Side-chain replacements in an antibody Fv against a bacterial DUF465 protein

The target is a bacterial DUF465 domain-containing protein: MPDKELIARLMKENEEFRVLREEHLEFERQIEALKKRKPRGDSTHFEIETIKKKKLKGKDKMEVILTKYR

The starting Fv, with VH and VL each numbered sequentially, is: VH: QVQLVQSGGGVVQPRRSLRLSCAASGFTFSDYFMHWVRQAPGKGLEWVAVIWLSNVSQYYADSVKGRFTVSRDNSKNTLYLQMNSLRAEDTSVYYCARPRGDDGVGYQSLKPLDTWGQGTLVTVSS VL: QPVLTQPPSASGSPGQRVTISCSGSSSDFGSSLVNWYQQLPGTAPKLLIYSNNNRASGVPDRFSGSKSGTSASLAISGLQSEDEAVYYCAARNPKKKFQWVFGGGTKLTVL

A model of the two together, with the target as the first chain:
Amino acid sequence: MPDKELIARLMKENEEFRVLREEHLEFERQIEALKKRKPRGDSTHFEIETIKKKKLKGKDKMEVILTKYR
Amino acid sequence: QVQLVQSGGGVVQPRRSLRLSCAASGFTFSDYFMHWVRQAPGKGLEWVAVIWLSNVSQYYADSVKGRFTVSRDNSKNTLYLQMNSLRAEDTSVYYCARPRGDDGVGYQSLKPLDTWGQGTLVTVSS
Amino acid sequence: QPVLTQPPSASGSPGQRVTISCSGSSSDFGSSLVNWYQQLPGTAPKLLIYSNNNRASGVPDRFSGSKSGTSASLAISGLQSEDEAVYYCAARNPKKKFQWVFGGGTKLTVL
């Protein structure tokens, strides 16, 4: 089954995968909002990098779920 | 010891405001989403709000949207609920709660609430 | 608005087994993970069961959870007087991101 079709199926049938996906998209929104602020200080850069690390952990968990169905 | 200690309740008249506080200890507060849940006297639990890791992302129940604001001060390990335009139906014990989970895990919003404050009574009465 | 429905009360004698049901208002709850909370008189809720059938730390194995379709169940075997409490099921709101829905609660009386 192509990953595109598997992802669509998991969004309907697997609450953990669905919530991980929704959180991933929200973290992307927060990163984009932070990038559009005035000239960035060190604290804004650190905040973006912290969110990127959390986003990556969520993506790894989604990949574990996908692997179970491949 | 993971603890949530609440303060700031009381009796207020309708249309007035009140701010609740929830002081956290025993865990890395800035790594956790935080929730508010309320319970009207003799009634069940009602989810109220969640705030993510900073003051950038909050979600509210429809019953309080536009009137309540959840916020946090990570330097003081404290969660707040600002309640404006209070109504009689807002009379409840208010609980702050922390989700179960590992620090920094991206799906903490799925995790159930495993640590609760002691509750703070808010009474809105004419 | 999605609703979780519980019987308002349940009862049993010491040593008996009691079940408490939790029914979702729509098929949207079919994929939901259900959690259970115990609220002893005058106290904050305590997590008992998470993700349908996992016991929280320190919860005796006489508490168990299950789910079939949109219906979940909490079972308490070997009923004890200290189990007298209100029990709430909870699930993610299937229509609104990042929000919880609680059932109405079941008051368990130990006879």
């Amino acid at each position: 089954m192509p990953d595109k079709e598997l992802i669509a199926r998991l969004m309907k049938e697997n609450e953990e995968f669905r919530v991980l996906r929704e959180e991933h998209l929200e973290f992307e929104r927060q990163i984009e909002a932070l990038k559009k602020r005035k000239p960035r200080g060190d604290s804004t850069h650190f905040e973006i990098e912290t969110i990127k690390k959390k986003k990556l952990k969520g993506k790894d968990k989604m990949e574990v779920i996908l692997t179970k169905y491949r | 010891q993971v603890q949530l200690v609440q303060s700031g309740g009381g009796v207020v008249q309708p249309r007035r405001s009140l701010r609740l506080s929830c002081a956290a200890s025993g865990f890395t507060f800035s790594d956790y989403f935080m929730h508010w849940v309320r319970q009207a006297p003799g009634k069940g639990l009602e989810w109220v709000a969640v705030i993510w890791l900073s003051n950038v992302s909050q979600y509210y129940a429809d019953s309080v949207k536009g009137r309540f604001t959840v916020s946090r001060d990570n330097s003081k390990n404290t969660l707040y609920l600002q309640m404006n335009s209070l109504r009689a139906e807002d009379t409840s014990v208010y609980y702050c709660a922390r989700p179960r989970g590992d620090d920094g895990v991206g799906y903490q919003s799925l995790k159930p609430l495993d640590t609760w404050g002691q509750g703070t009574l808010v009474t809105v009465s004419s | 608005q999605p609703v979780l429905t519980q019987p308002p009360s349940a009862s049993g004698s010491p040593g008996q087994r009691v079940t408490i049901s939790c029914s979702g208002s729509s098929s949207d709850f079919g994929s939901s993970l259900v959690n259970w909370y115990q609220q002893l008189p005058g106290t904050a809720p305590k997590l008992l069961i998470y993700s349908n059938n996992n016991r929280a730390s320190g919860v005796p194995d006489r508490f168990s959870g299950s789910k079939s379709g949109t219906s979940a169940s909490l079972a308490i075997s070997g009923l004890q007087s200290e189990d007298e409490a209100v029990y709430y099921c909870a699930a993610r709101n299937p229509k609104k991101k990042f929000q919880w829905v609680f059932g109405g609660g079941t008051k368990l009386t130990v006879l």

All structures and binding outcomes here are computational predictions, and none has been measured.

If VL S32->M and VL F98->H are introduced, binding is predicted to weaken sharply relative to the starting design, our initial baseline. In CDR-L3, F98 lies against target E22 and E23, whereas histidine keeps only E22. VL position 32 just grazes target E15 with either side chain. The smaller, more polar ring may cover the helix less well, though the two replacements cannot be separated.

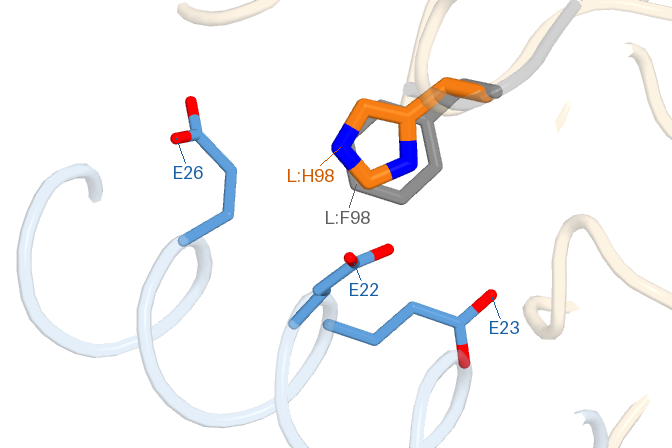
VL F98->H beside target E22, E23 and E26, with the old side chain gray, the new one orange and target residues blue. Each close-up shows one of several predicted models, with close polar atoms joined by dashes; only those that persist from model to model count as bonds in the text.

The mutant with VH G104->D and VL L33->Y is likely to bind about as well as the baseline. The aspartate in CDR-H3 rests against target K57, which glycine hardly reaches, but forms no salt bridge. In CDR-L1, tyrosine keeps the hydrogen bond to target E15, understandably, since the binder's backbone makes it. Neither replacement is kept.

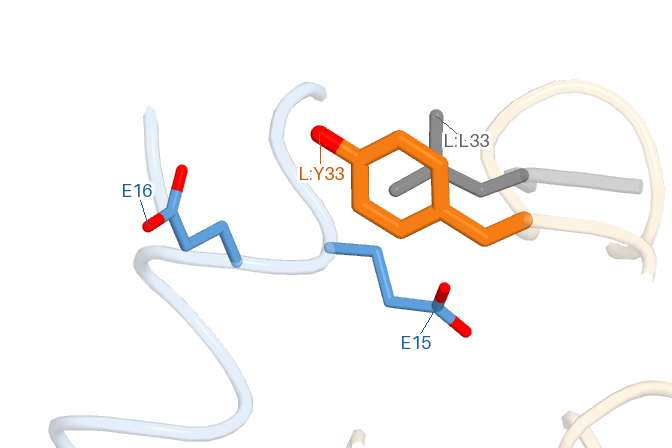
VL L33->Y with target E15 and E16.

Following VH G106->I, the modelled complex is more stable. Glycine has no lasting contact here, while isoleucine leans on target K57, and neighbouring VH V105 gains a backbone hydrogen bond to target K54. Lysine's long hydrocarbon stem is a reasonable partner for an aliphatic group, and a branched residue may also steady CDR-H3. This mutant becomes the baseline.

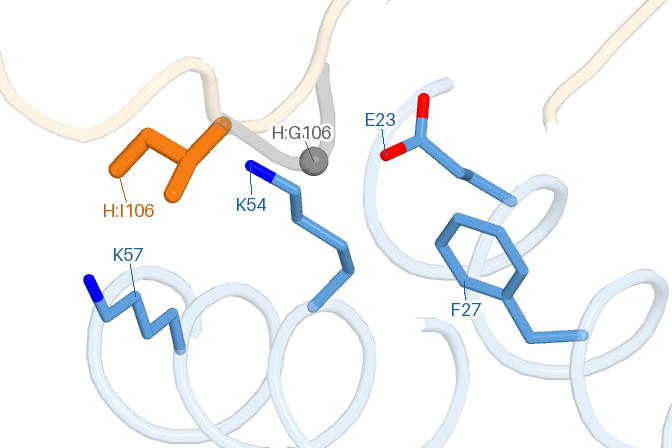
VH G106->I with target E23, F27, K54 and K57.

With VH G104->A and VL R92->N, predicted affinity falls steeply. R92 lies across target E15 and V19 and makes a salt bridge to target E22. The shorter, neutral asparagine loses the bridge and only brushes the other two. VH position 104 stays marginal, so I suspect the missing arginine. New contacts from VH S57 to target E26 and R29 do not compensate.

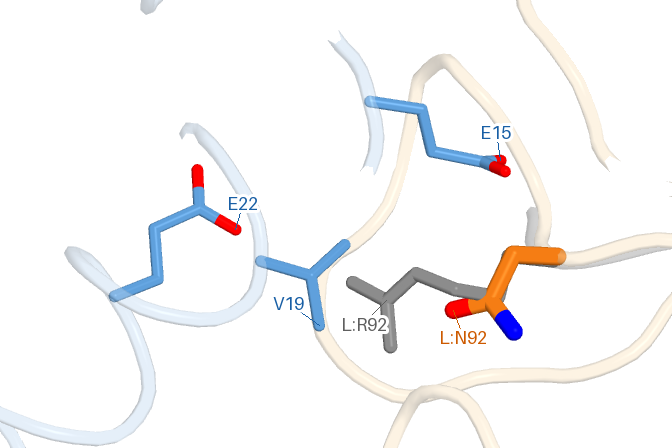
VL R92->N with target E15, V19 and E22.

Combining VH G104->R and VH L110->D yields a binder expected to grip far less firmly than the baseline. L110 nestles among target E15, E16 and V19, and aspartate trades that packing for a negative charge near E16, where repulsion is likely. The arginine finds no stable partner, and VH V105 loses its backbone bond to target K54, so both replacements may contribute.

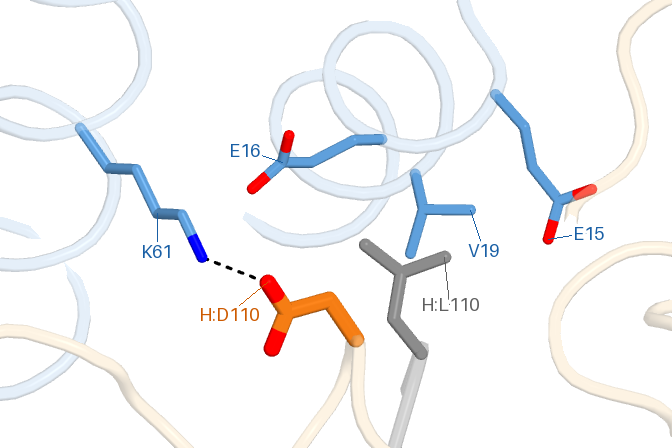
VH L110->D with target E15, E16, V19 and K61.

Swap in VH L53->F and VL L33->Y, and the Fv ends up a stronger predicted binder. In CDR-H2, phenylalanine meets target F27 and K54 as leucine does, perhaps with a better fit between rings. The tyrosine retains its backbone bond and now also presses against target E15 and E16. Elsewhere, VH S54 gains a hydrogen bond to target E47, VH I106 reaches target K61 and VH Y107 reaches target E16, while a few contacts disappear, including the VH V105 backbone bond. Neither replacement is tested alone, and both enter the baseline.

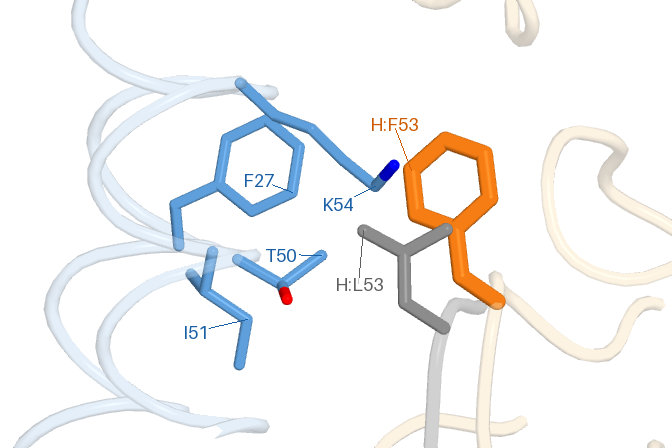
VH L53->F with target F27, T50, I51 and K54.

If VH S109->Y and VL F98->Y are introduced, computed binding weakens greatly. S109 hydrogen-bonds to target E23 through both backbone and side chain. Tyrosine gives up both bonds, touching E23 and bonding to the backbone of target V19 instead, and VH Q108 loses its own bond to E23. VL Y98 retains target E26 but lets go of E22 and E23. The added bulk seems to disrupt a closely fitted polar site.

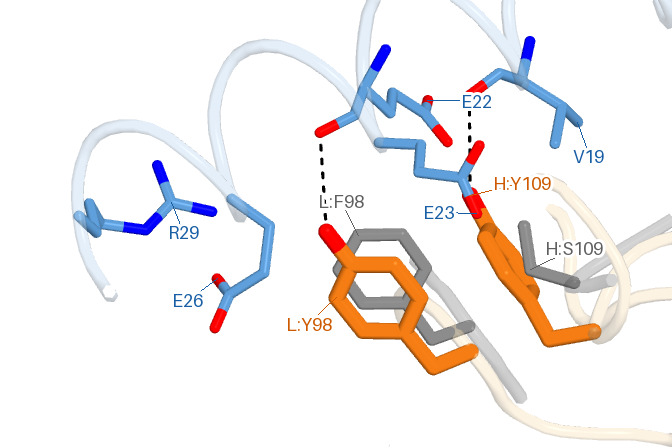
VH S109->Y and VL F98->Y with target V19, E22, E23 and E26.

The mutant carrying VH V105->E and VL R92->Y is predicted to bind about as avidly as the baseline, and is not kept. Glutamate loses valine's contact with target K54. Tyrosine gives up the salt bridges to target E15 and E22, but still covers target V19 and hydrogen-bonds to E22. Reach may therefore matter more than charge at VL 92, although new contacts from VH I106 to target F27 and K54 could mask a cost.

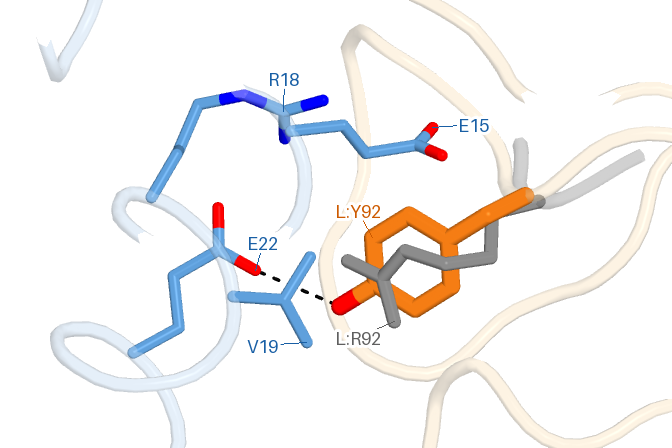
VL R92->Y with target E15, R18, V19 and E22.

Following VH S54->T and VH L110->D, the complex is predicted to be much less stable. Threonine touches target E47 without serine's hydrogen bond. Aspartate holds on to target V19 but loses E15 and E16, and VH Y107 and VL S31 shed contacts too. Both mutants containing D110 fare badly, which suggests that this acidic patch disfavors a carboxylate.

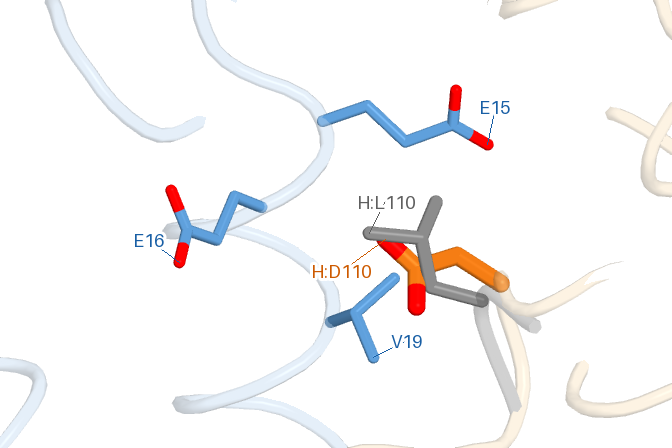
VH L110->D with target E15, E16 and V19.

With VH F53->Y and VH Y107->W, affinity is expected to stay put, and the baseline stands. Y53 still sits against target F27 and K54. W107 loses target E16 but preserves the contacts with target L20 and K61 and the backbone bond to target E23. Both sites appear to accept a different aromatic ring.

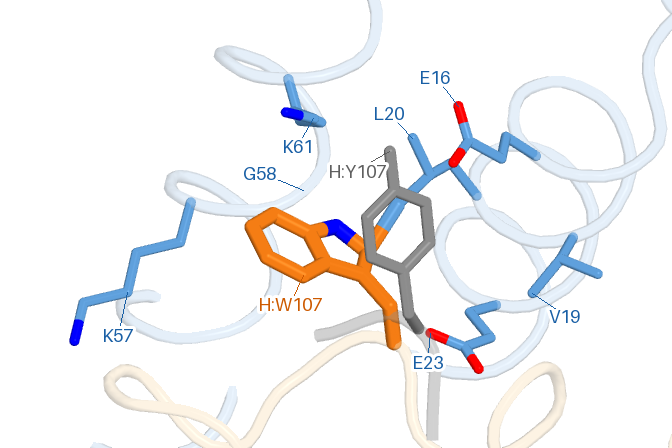
VH Y107->W with target E16, L20, E23 and K61.

Pairing VL S31->G with VL S32->I yields a binder modelled to grip about as firmly as the baseline. Glycine forfeits hydrogen bonds to target R18 and the K12 backbone, along with contact at target E13. Isoleucine settles against target E15, while VL Y33 loses its packing there. Either the changes offset each other or the serine's bonds are worth little. Neither is retained.

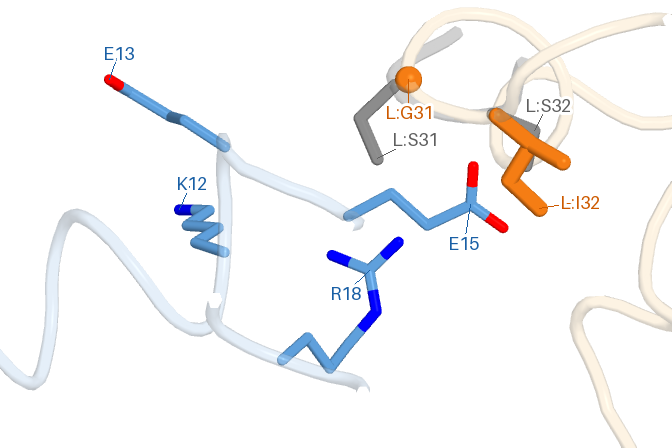
VL S31->G and VL S32->I with target K12, E13, E15 and R18.

Swap in VH V56->I and VH I106->G, and predicted binding ends up much like that of the baseline, which stays. I56 touches the same target residues as valine, Q30 and L34, while G106 abandons target K57 and K61. That is surprising given the earlier benefit of I106. The larger residue at VH 56 might compensate, but the contacts do not explain the result.

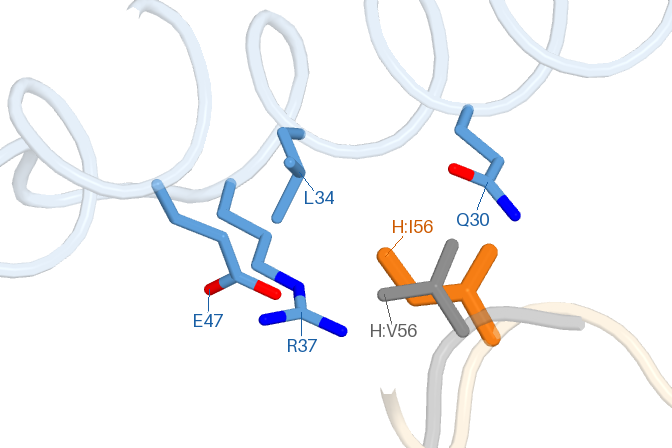
VH V56->I with target Q30, L34, R37 and E47.

If VL A56->P is introduced alone, binding is expected to stay about the same. Neither alanine nor proline at this CDR-L2 position makes lasting contact with the target, and the loop apparently tolerates the stiffer backbone. The baseline is unchanged.

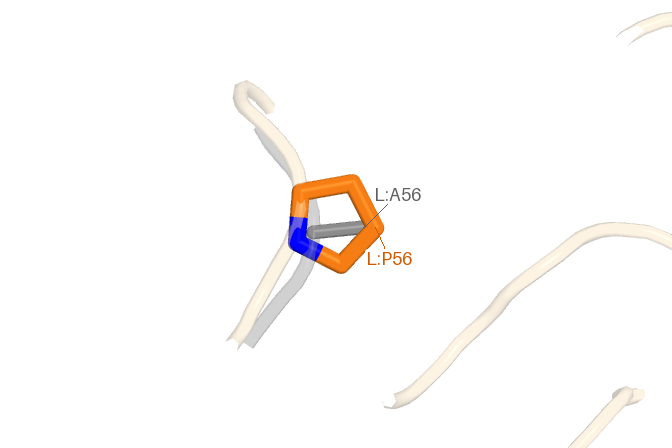
VL A56->P, with no target residue near enough to draw.

The mutant with VH Y59->E and VH S109->D is likely to bind far less avidly than the baseline. Y59 normally hydrogen-bonds to target E26, and S109 to target E23. The mutant cannot be placed reliably on the target, so its contacts are unknown. Repulsion is a plausible cause, since each replacement puts a carboxylate where a hydroxyl faces a glutamate.

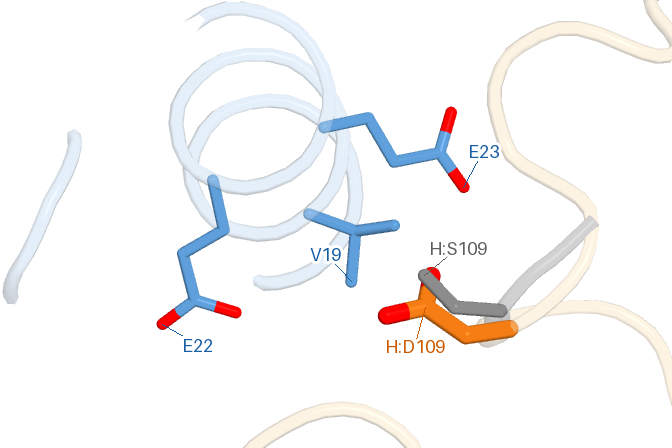
VH S109->D with target V19, E22 and E23.

Following VH Y107->E and VH S109->R, the computed complex is far less stable. Both form salt bridges, E107 with target K61 and R109 with target E23. However, the ring's packing against target E16 and L20 is gone, as are the backbone bonds from VH 107, 108 and 109 to E23. Complementary charge seems a poor substitute for that close fit.

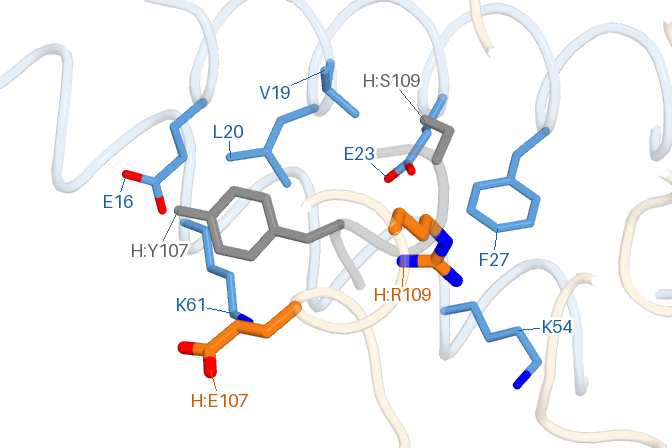
VH Y107->E and VH S109->R with target E16, L20, E23 and K61.

With VH V105->G and VL A56->P, predicted affinity increases. Valine rests on target K54, whereas glycine only skims it and target F27. VH W52 gains target Q30, and VH I106 shifts from target K61 to G58. The proline still makes no steady contact and is neutral alone, so glycine is probably responsible, perhaps by letting CDR-H3 settle differently. Both replacements join the baseline.

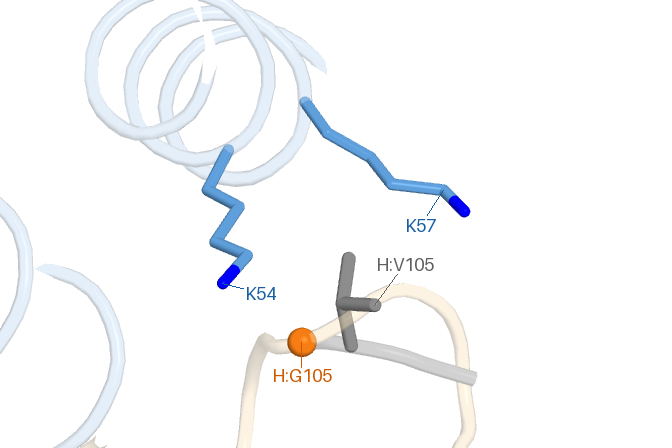
VH V105->G with target K54 and K57.

Introducing VH S57->I and VH G105->H yields a binder predicted to hold the target much less firmly than the baseline. Isoleucine touches target E26 and Q30 but cannot reproduce serine's hydrogen bonds to them. Histidine finds no steady partner, and the newly gained VH W52 and I106 contacts vanish. Either replacement could be at fault, and a new salt bridge from VH D31 to target K54 does not rescue the mutant.

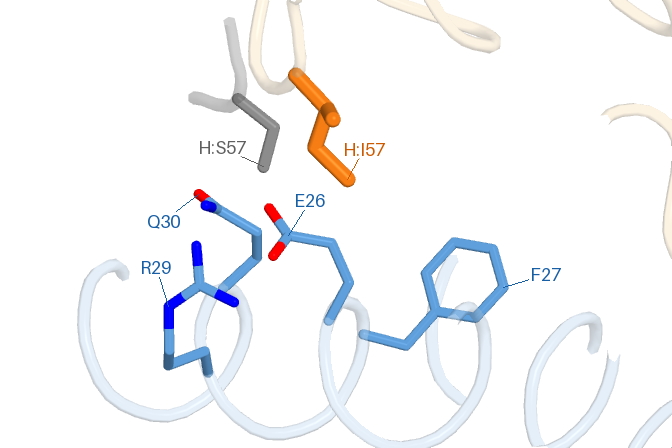
VH S57->I with target E26, F27, R29 and Q30.

The best design carries VH L53->F, V105->G and G106->I with VL L33->Y and A56->P. It has a confidently modelled interface and is predicted to bind far better than the starting Fv: VH: QVQLVQSGGGVVQPRRSLRLSCAASGFTFSDYFMHWVRQAPGKGLEWVAVIWFSNVSQYYADSVKGRFTVSRDNSKNTLYLQMNSLRAEDTSVYYCARPRGDDGGIYQSLKPLDTWGQGTLVTVSS VL: QPVLTQPPSASGSPGQRVTISCSGSSSDFGSSYVNWYQQLPGTAPKLLIYSNNNRPSGVPDRFSGSKSGTSASLAISGLQSEDEAVYYCAARNPKKKFQWVFGGGTKLTVL

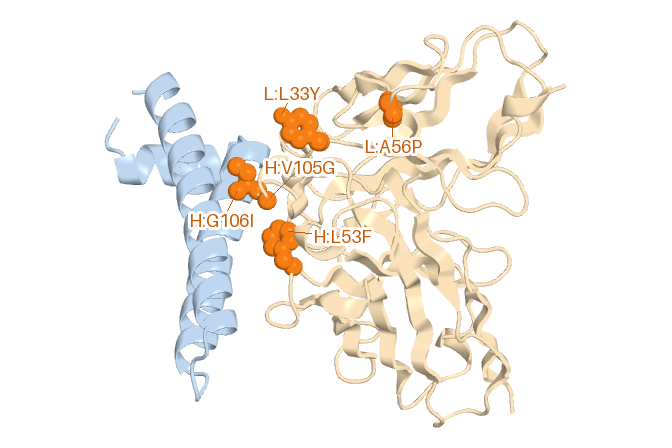
The final complex, with the target pale blue, the binder pale orange and side chains that differ from the start as orange spheres.

The predictions favor a binder that meets this target's acidic helix with well-placed hydrogen bonds and close packing. At the centre, the backbone of VH 107 to 109 and the small hydroxyl side chain of S109 hold target E23, while the hydroxyls of VH S57 and Y59 engage target E26. Around them, the models favor aromatic rings at VH 52, 53 and 107 and VL 33 and 98, a hydrophobic residue at VH 110 over target V19, and a side chain at VL 92 long enough to cover V19 and bond to target E22. Near the target's lysines, glycine suits VH 105 and isoleucine suits VH 106, though the latter's benefit may depend on context.

The predictions argue against acidic residues facing the target's glutamates, bulk at VH 109, a short side chain at VL 92, and trading the central hydrogen bonds for nonpolar contact or salt bridges. Those warnings come from paired replacements, so each remains an inference about the individual position.